# Pairing a minibinder with a strand of a bacterial acyl-CoA thioester hydrolase

The surface this binder covers on a bacterial acyl-CoA thioester hydrolase consists of a long stretch of β-strand, one face of a helix and a nearby loop. The binder is a 65-residue miniprotein. Each trial ranks a variant against the baseline, meaning the best design so far. All structures and binding effects here come from computation, and none is a laboratory measurement.

Target sequence: MAIYRYDVTVPASAIDENGHLNNVEYVRWMQAASIAHAHHTPCTRQTNAVGATWVVRSHRIEYLRAAFEGEQLAILTWISEIKKVRSQRKYTFFRVADQAILAQCETDWVFVDAQTGKPLSIPQAVADSFELVSDAQAPKTLG

Starting binder: MVEVVVVYERDGEERRLRLRAERLVRRPNGGYRPAVVRIYYDPPPGDVYEEVLSEIMKKLEEKLR

Predicted starting complex, target first:
């Protein structure tokens, strides 16, 4: 499935000193959603089969609105681009109750040899694990 | 722009985690919060976990107060 939905309820432990969802928790949930999405595809198995792994090179997070304890969030995530050794994943965090967009995020992933950490060309079988979603096709609502 | 960099050594190799605030928004009670944050792992990935990232984010926000 091209667009994966990951649901989380904001726990008390994720609240910062200012009474809002801690900005670092967005990174935690970006990673959880990515893993969940990859496990719903052949990606993880196909990657392991060639002795490779995916590593994060960078994240970009735009924080738009605060979230609070007990709120239900839905994270929509998809792969927007696959290059020779890298892929770009995008995310939109929604508050379920009012469908407000809380954050828009990106991750640059690098496909590497699991032993050496050196970049490898992404095999076609791994690339075929994902159905790409362009910026024009990116979800703007929970749908 | 405000940046926090953690430099550490693992297995004889230097590693870095960079956290950069690229856009700032004024808080109602004074000071700023980051509206856009970039996080870089150099090399990717380090052994820096959520607790270390949380401390670095906290330090970034303290510098913006």
């Amino acid at each position: 499935m091209a667009i994966y939905r990951y649901d989380v309820t904001v726990p008390a432990s994720a609240i910062d000193e200012n009474g809002h969802l801690n900005n670092v928790e967005y990174v935690r949930w970006m990673q959880a959603a990515s893993i969940a999405h990859a496990h719903h595809t052949p990606c993880t198995r196909q990657t392991n089969a060639v002795g490779a792994t995916w590593v994060v090179r960078s994240h970009r997070i735009e924080y738009l609105r605060a979230a609070f304890e007990g709120e239900q969030l839905a994270i929509l995530t998809w792969i927007s681009e696959i290059k020779k050794v890298r892929s770009q994943r995008k995310y939109t965090f929604f508050r379920v109750a009012d469908q407000a967009i809380l954050a828009q995020c990106e991750t640059d992933w690098v496909f590497v040899d699991a032993q050496t950490g050196k970049p490898l060309s992404i095999p076609q079988a791994v690339a075929d694990s994902f159905e790409l979603v362009s910026d024009a096709q990116a979800p703007k609502t929970l749908g | 722009m405000v940046e926090v960099v953690v430099v550490y050594e693992r297995d004889g190799e230097e590693r870095r985690l960079r956290l950069r605030a690229e856009r700032l928004v004024r808080r109602p009670n004074g000071g700023y919060r980051p509206a856009v944050v970039r996080i870089y792992y150099d090399p990717p990935p380090g052994d820096v976990y959520e607790e270390v990232l949380s401390e670095i984010m906290k330090k970034l926000e303290e510098k913006l107060r």

In the starting model, the binder's fourth strand runs along the target's strand. Binder residues A35, V37, I39 and Y41 form backbone hydrogen bonds with target residues Y63, I61, H59 and R57, respectively. The binder's helix rests against target residues N23, V24, V27 and R28. All mutations are in the binder.

## Trial 1: V37W

Q: How does the V37W variant bind compared with the baseline?

A: It is predicted to bind far more weakly. On the pairing strand, binder V37 bonds to the backbone of target I61 and leans against target Y63. With tryptophan, the model finds no reliable placement for the binder, probably because the large ring does not fit.

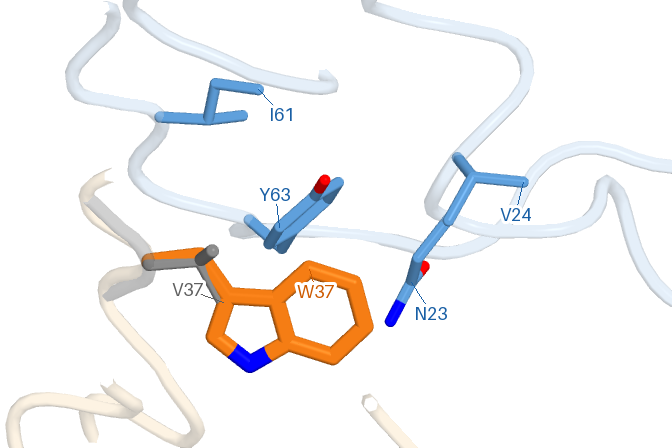
V37W beside target N23, V24, I61 and Y63, with the old side chain gray, the new one orange and target residues blue. Throughout, dashed lines are the polar contacts of just the one model drawn; the description keeps to bonds found in a majority of the models.

## Trial 2: I39Y

Q: What does I39Y do to the interaction?

A: It loosens the predicted interaction greatly. Binder I39 sits midway along the pairing strand, where it both hydrogen-bonds to the backbone of target H59 and nestles against that residue. The tyrosine variant has no convincing bound structure, suggesting that a bulky ring disrupts the pairing.

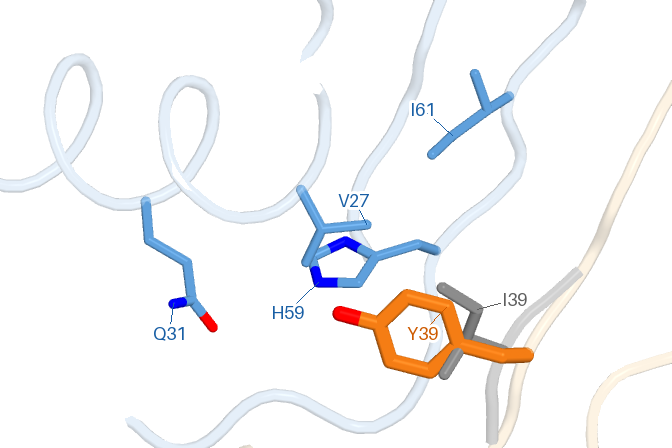
I39Y with target V27, Q31, H59 and I61.

## Trial 3: I39S

Q: Where does I39S land relative to the baseline?

A: Far below it in predicted binding. Serine could in principle keep the backbone bond to target H59, yet the binder no longer docks reliably. Excess bulk cannot be the problem here, so isoleucine's hydrophobic packing probably matters too.

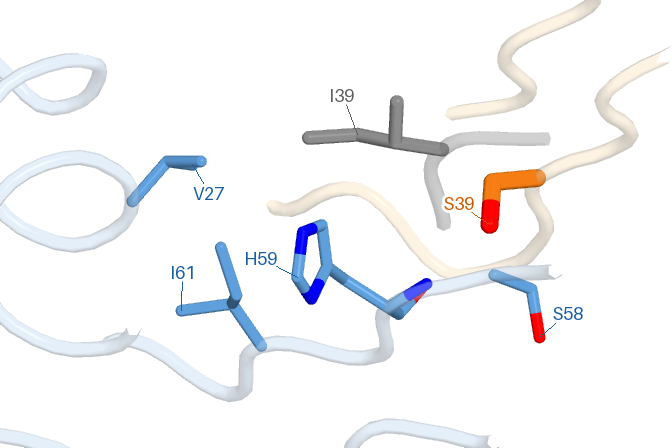
I39S laid onto the baseline pose, with target V27, S58, H59 and I61.

## Trial 4: R27L

Q: Could you tell me whether R27L improves affinity?

A: No, predicted affinity is about steady. Binder R27 lies on the third strand, and neither it nor the leucine makes a consistent target contact, which may be why losing the charge matters little. The starting design remains the baseline.

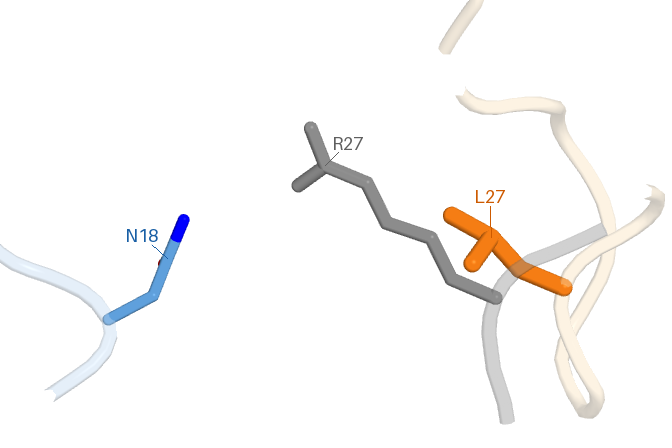
R27L with target N18.

## Trial 5: P45K

Q: If only variants that improve binding make the cut, does P45K qualify?

A: It qualifies, as predicted binding goes up. Binder P45, in the loop after the pairing strand, only grazes target V55 and V56. Lysine forms a backbone hydrogen bond with that V56, extending the pairing.

Proline lacks a backbone NH and restricts the chain's shape, so the gain plausibly owes more to removing proline than to adding a charge. P45K joins the baseline.

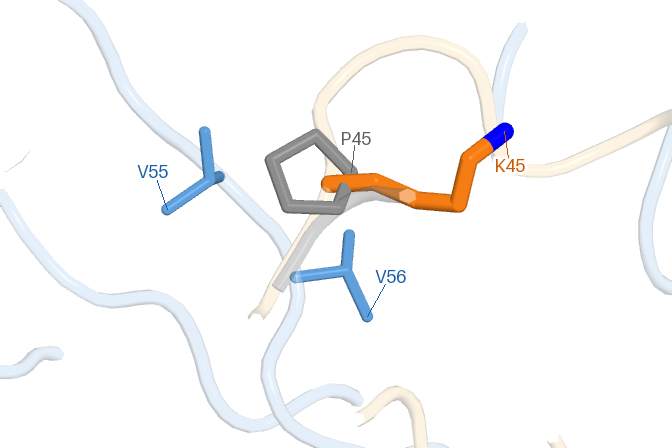
P45K with target V55 and V56.

## Trial 6: L53M

Q: How does the L53M variant's binding compare with the baseline's?

A: It is weaker in the model, so leucine stays. Both side chains reach from the binder's helix to target V24 and V27. Elsewhere, binder V48 gains a backbone hydrogen bond to target Q31, and binder R23 no longer sits close to the like-charged target R60.

Those changes look favorable, so the contacts do not explain the drop. Branched leucine may simply fit better than flexible methionine.

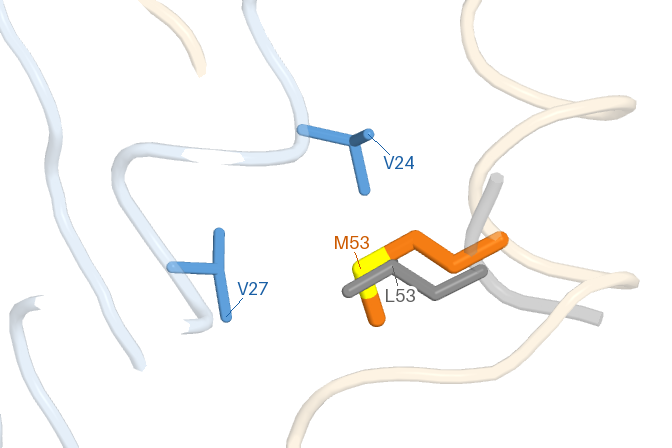
L53M with target V24 and V27.

## Trial 7: V37K

Q: What happens to the interaction with V37K?

A: It is predicted to loosen sharply. Valine's contacts with target I61 and Y63 give way to an uncertain placement of the whole binder. Like tryptophan, lysine may need more room than this site offers, and its charge would be costly to bury.

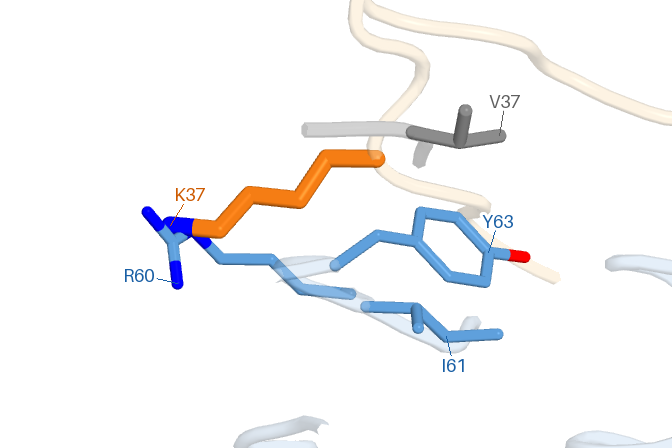
V37K laid onto the baseline pose, with target R60, I61 and Y63.

## Trial 8: V37S+K45L+E61S

Q: Where does V37S+K45L+E61S rank against the baseline?

A: Above it in predicted binding, and all three mutations carry forward. Binder S37 keeps valine's contacts with target I61 and Y63 and adds a hydrogen bond to Y63. Binder L45 retains the backbone bond to target V56, so that bond does not require lysine.

On the binder's helix, E61S trades a hydrogen bond to target N23 for a glancing contact with target E17. Binder V48 also stops packing against target Q31. The new bond from the small serine is an appealing explanation, but no single mutation can take the credit.

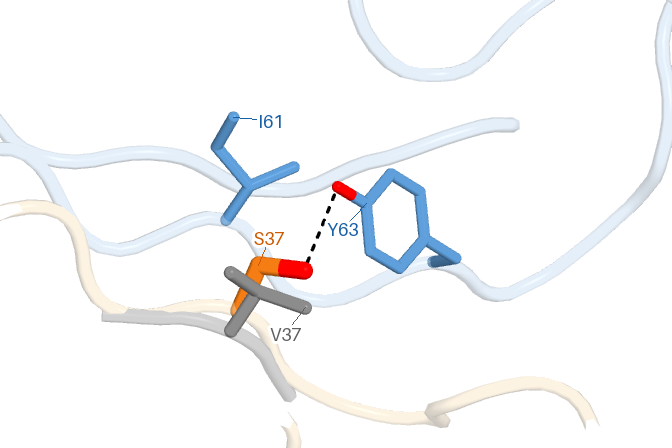
V37S with target I61 and Y63.

## Trial 9: I39R

Q: Does I39R improve the binder's affinity?

A: No, computed affinity drops steeply. Where isoleucine holds against target H59, arginine leaves the binder without a dependable bound position. A long, charged side chain seems a poor substitute for compact hydrophobic packing.

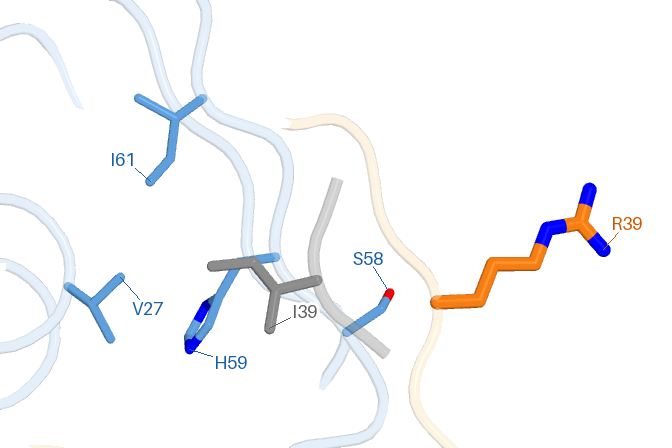
I39R laid onto the baseline pose, with target V27, S58, H59 and I61.

## Trial 10: R38H+I39V+Y41F

Q: With budget only for improved binders, does R38H+I39V+Y41F qualify?

A: It doesn't, because predicted binding falls a long way. All three mutations lie on the pairing strand. Binder H38 still rests on target R60, without arginine's like-charge pairing. Binder V39 keeps the backbone bond to target H59 but loses the packing. Binder F41 preserves tyrosine's packing on target V56 and H59 and its backbone bond to target R57, but loses the hydrogen bond to H59.

A reduced hold on target H59 could explain the result, though the three effects cannot be separated.

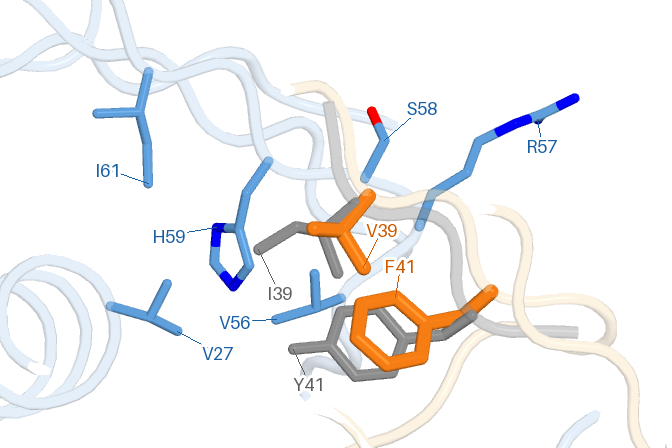
Y41F and I39V with target V27, V56, R57, S58, H59 and I61.

## Trial 11: V36A

Q: How well does V36A bind next to the baseline?

A: Far more weakly, according to the prediction. Binder V36, on the pairing strand, lies against target R60 and E62, and the alanine variant yields no trustworthy complex. Charged residues have nonpolar stems, and alanine is probably too short to cover them.

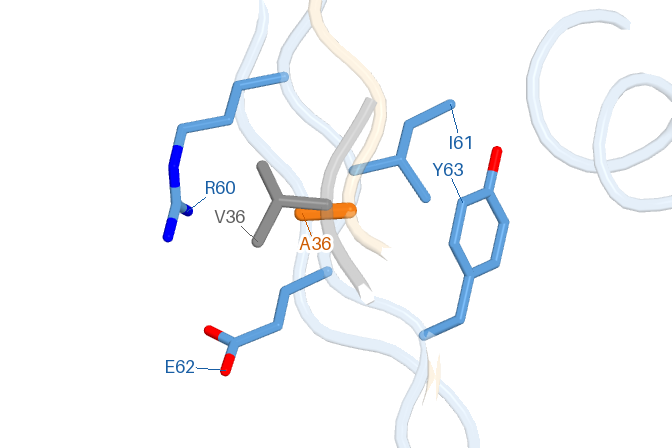
V36A with target R60, I61, E62 and Y63.

## Trial 12: I39K+L45R+E50L

Q: What does I39K+L45R+E50L do to the interaction?

A: It loosens the modelled interaction severely. In the baseline, binder I39 and L45 pair with target H59 and V56, while E50 on the binder's helix forms a salt bridge with target R28. The variant has no well-defined docking.

Earlier trials make I39K a suspect, but leucine cannot form the salt bridge, and the added arginine may also contribute.

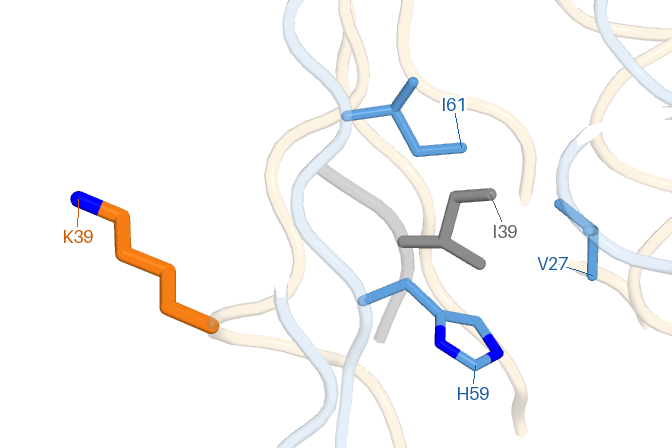
I39K laid onto the baseline pose, with target V27, H59 and I61.

## Trial 13: M57F

Q: Where does M57F stand relative to the baseline?

A: Above it in computed binding. On the binder's helix, M57 touches target N23 and V24. Phenylalanine keeps both contacts and also reaches target V27. Its broad, rigid ring likely covers this valine patch more fully. M57F enters the baseline.

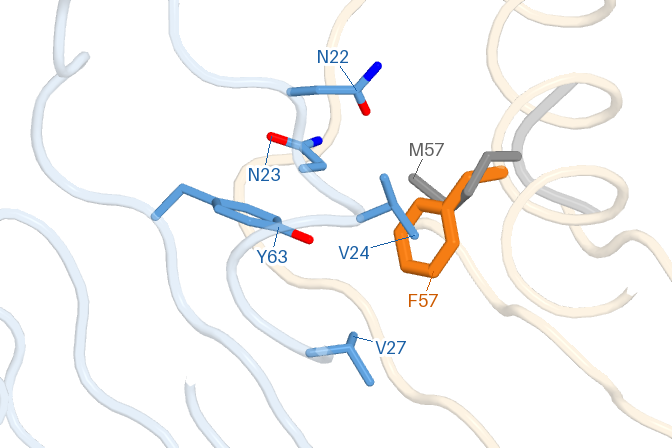
M57F with target N22, N23, V24, V27 and Y63.

## Trial 14: R27M

Q: Can you say whether R27M raises affinity?

A: Expected affinity hardly moves. On the binder's third strand, R27 now brushes target N18 and H20, while methionine brushes only N18. These contacts appear too light to matter, and arginine stays.

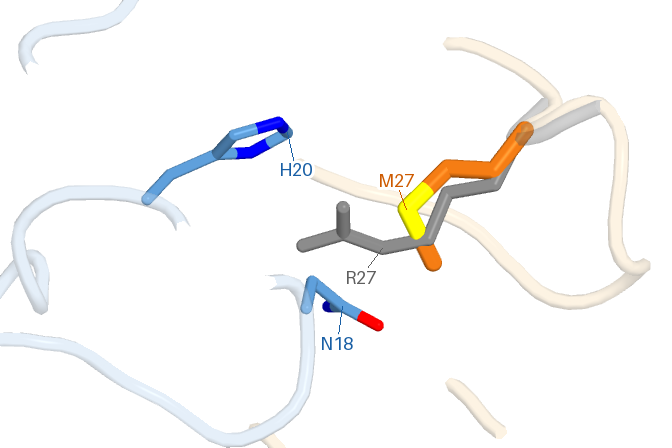
R27M with target N18 and H20.

## Trial 15: R38K

Q: Does R38K earn a place if only gains in binding count?

A: It doesn't, since predicted binding is essentially flat. On the pairing strand, lysine lies against target R60 just as arginine does, and it keeps two positive charges close together. With the chemistry so similar, a tie makes sense, and the baseline is unchanged.

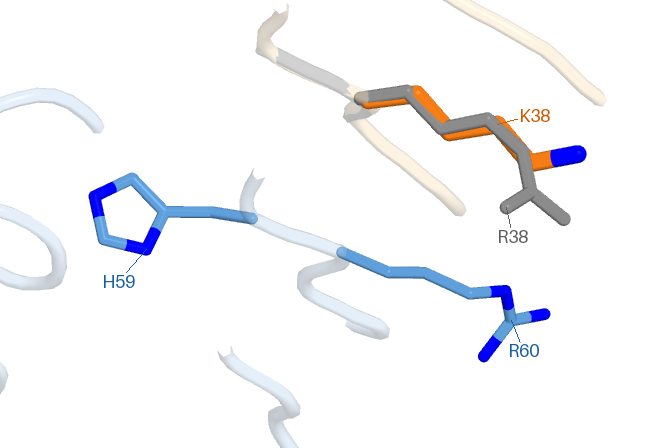
R38K with target H59 and R60.

## Trial 16: Y41V

Q: How does Y41V bind compared with the baseline?

A: About equally in the model, so tyrosine is retained. Binder V41 keeps the backbone bond to target R57 and the packing on target V56. It loses tyrosine's packing and hydrogen bond with target H59, but now rests against R57, and binder I39 gains contact with target V27.

The new packing may offset the losses, or the backbone bond may be what counts here. Either way, the missing hydroxyl looks less likely to explain trial 10 alone.

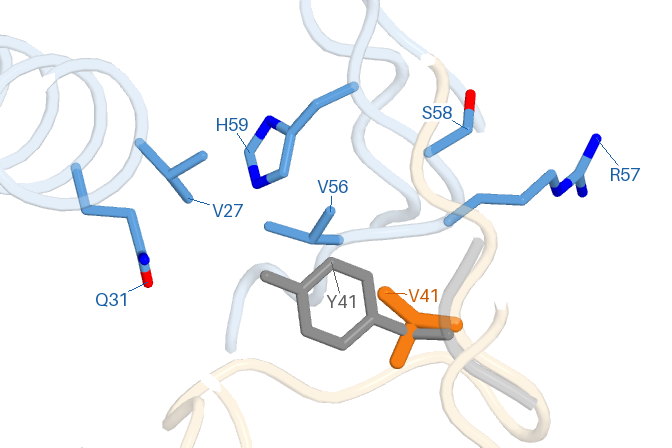
Y41V with target V27, Q31, V56, R57, S58 and H59.

## Trial 17: I39Q

Q: What effect does I39Q have on the interaction?

A: It greatly weakens the predicted interaction, and the baseline stands. The binder shifts, its Q39 has no stable contact to replace isoleucine's hold on target H59, and binder Y41 loses its hydrogen bond to H59. Glutamine is close to isoleucine in size, which points to shape and hydrophobicity as further requirements.

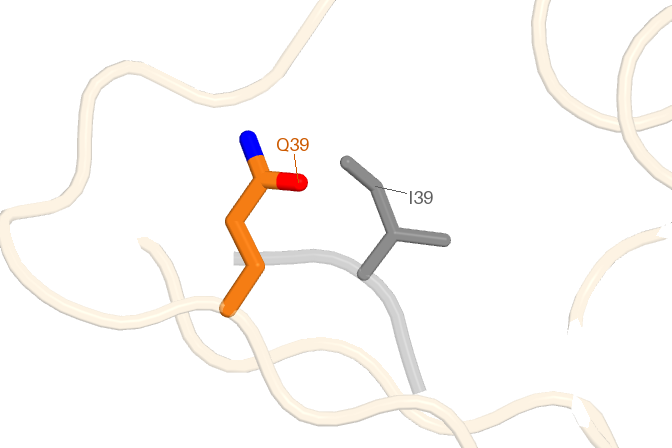
I39Q with the old binder laid onto the new pose and no target residue close enough to draw.

## What this target wants from a binder

The best design is the trial 13 variant, which carries V37S+P45L+M57F+E61S relative to the start. It ranks far above the start in predicted binding, and its interface is modelled with confidence.

Final binder: MVEVVVVYERDGEERRLRLRAERLVRRPNGGYRPAVSRIYYDPPLGDVYEEVLSEIFKKLSEKLR

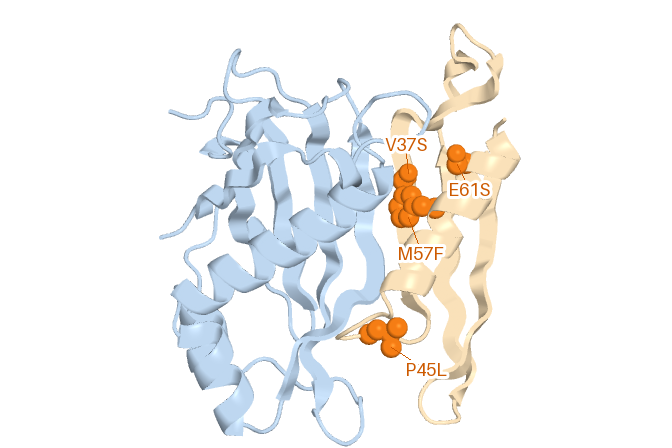
The final complex, with the target pale blue, the binder pale orange and side chains that differ from the start as orange spheres.

The predictions favor backbone pairing along the target's strand from V56 to Y63, supplied by binder positions 35, 37, 39, 41 and 45. Position 39 does best with isoleucine, as every variant with an aromatic, polar, charged or shorter replacement fares far worse, although valine and lysine appear only alongside other mutations. Position 37 suits a small residue such as serine or valine, and position 36 appears to need valine's reach over target R60 and E62. At position 45, lysine and leucine both make a backbone bond that proline does not.

Against the target's helix, the models prefer binder L53 and F57 to methionines for covering target V24 and V27. Salt bridges join binder R23, E50 and R65 to target E62, R28 and E17, respectively, though no trial isolates their value. There is more freedom at binder position 27, while position 38 accepts lysine and position 41 accepts valine.

Above all, the predictions favor leaving binder I39 in place and avoiding large or charged side chains at 37, alanine at 36 and proline at 45.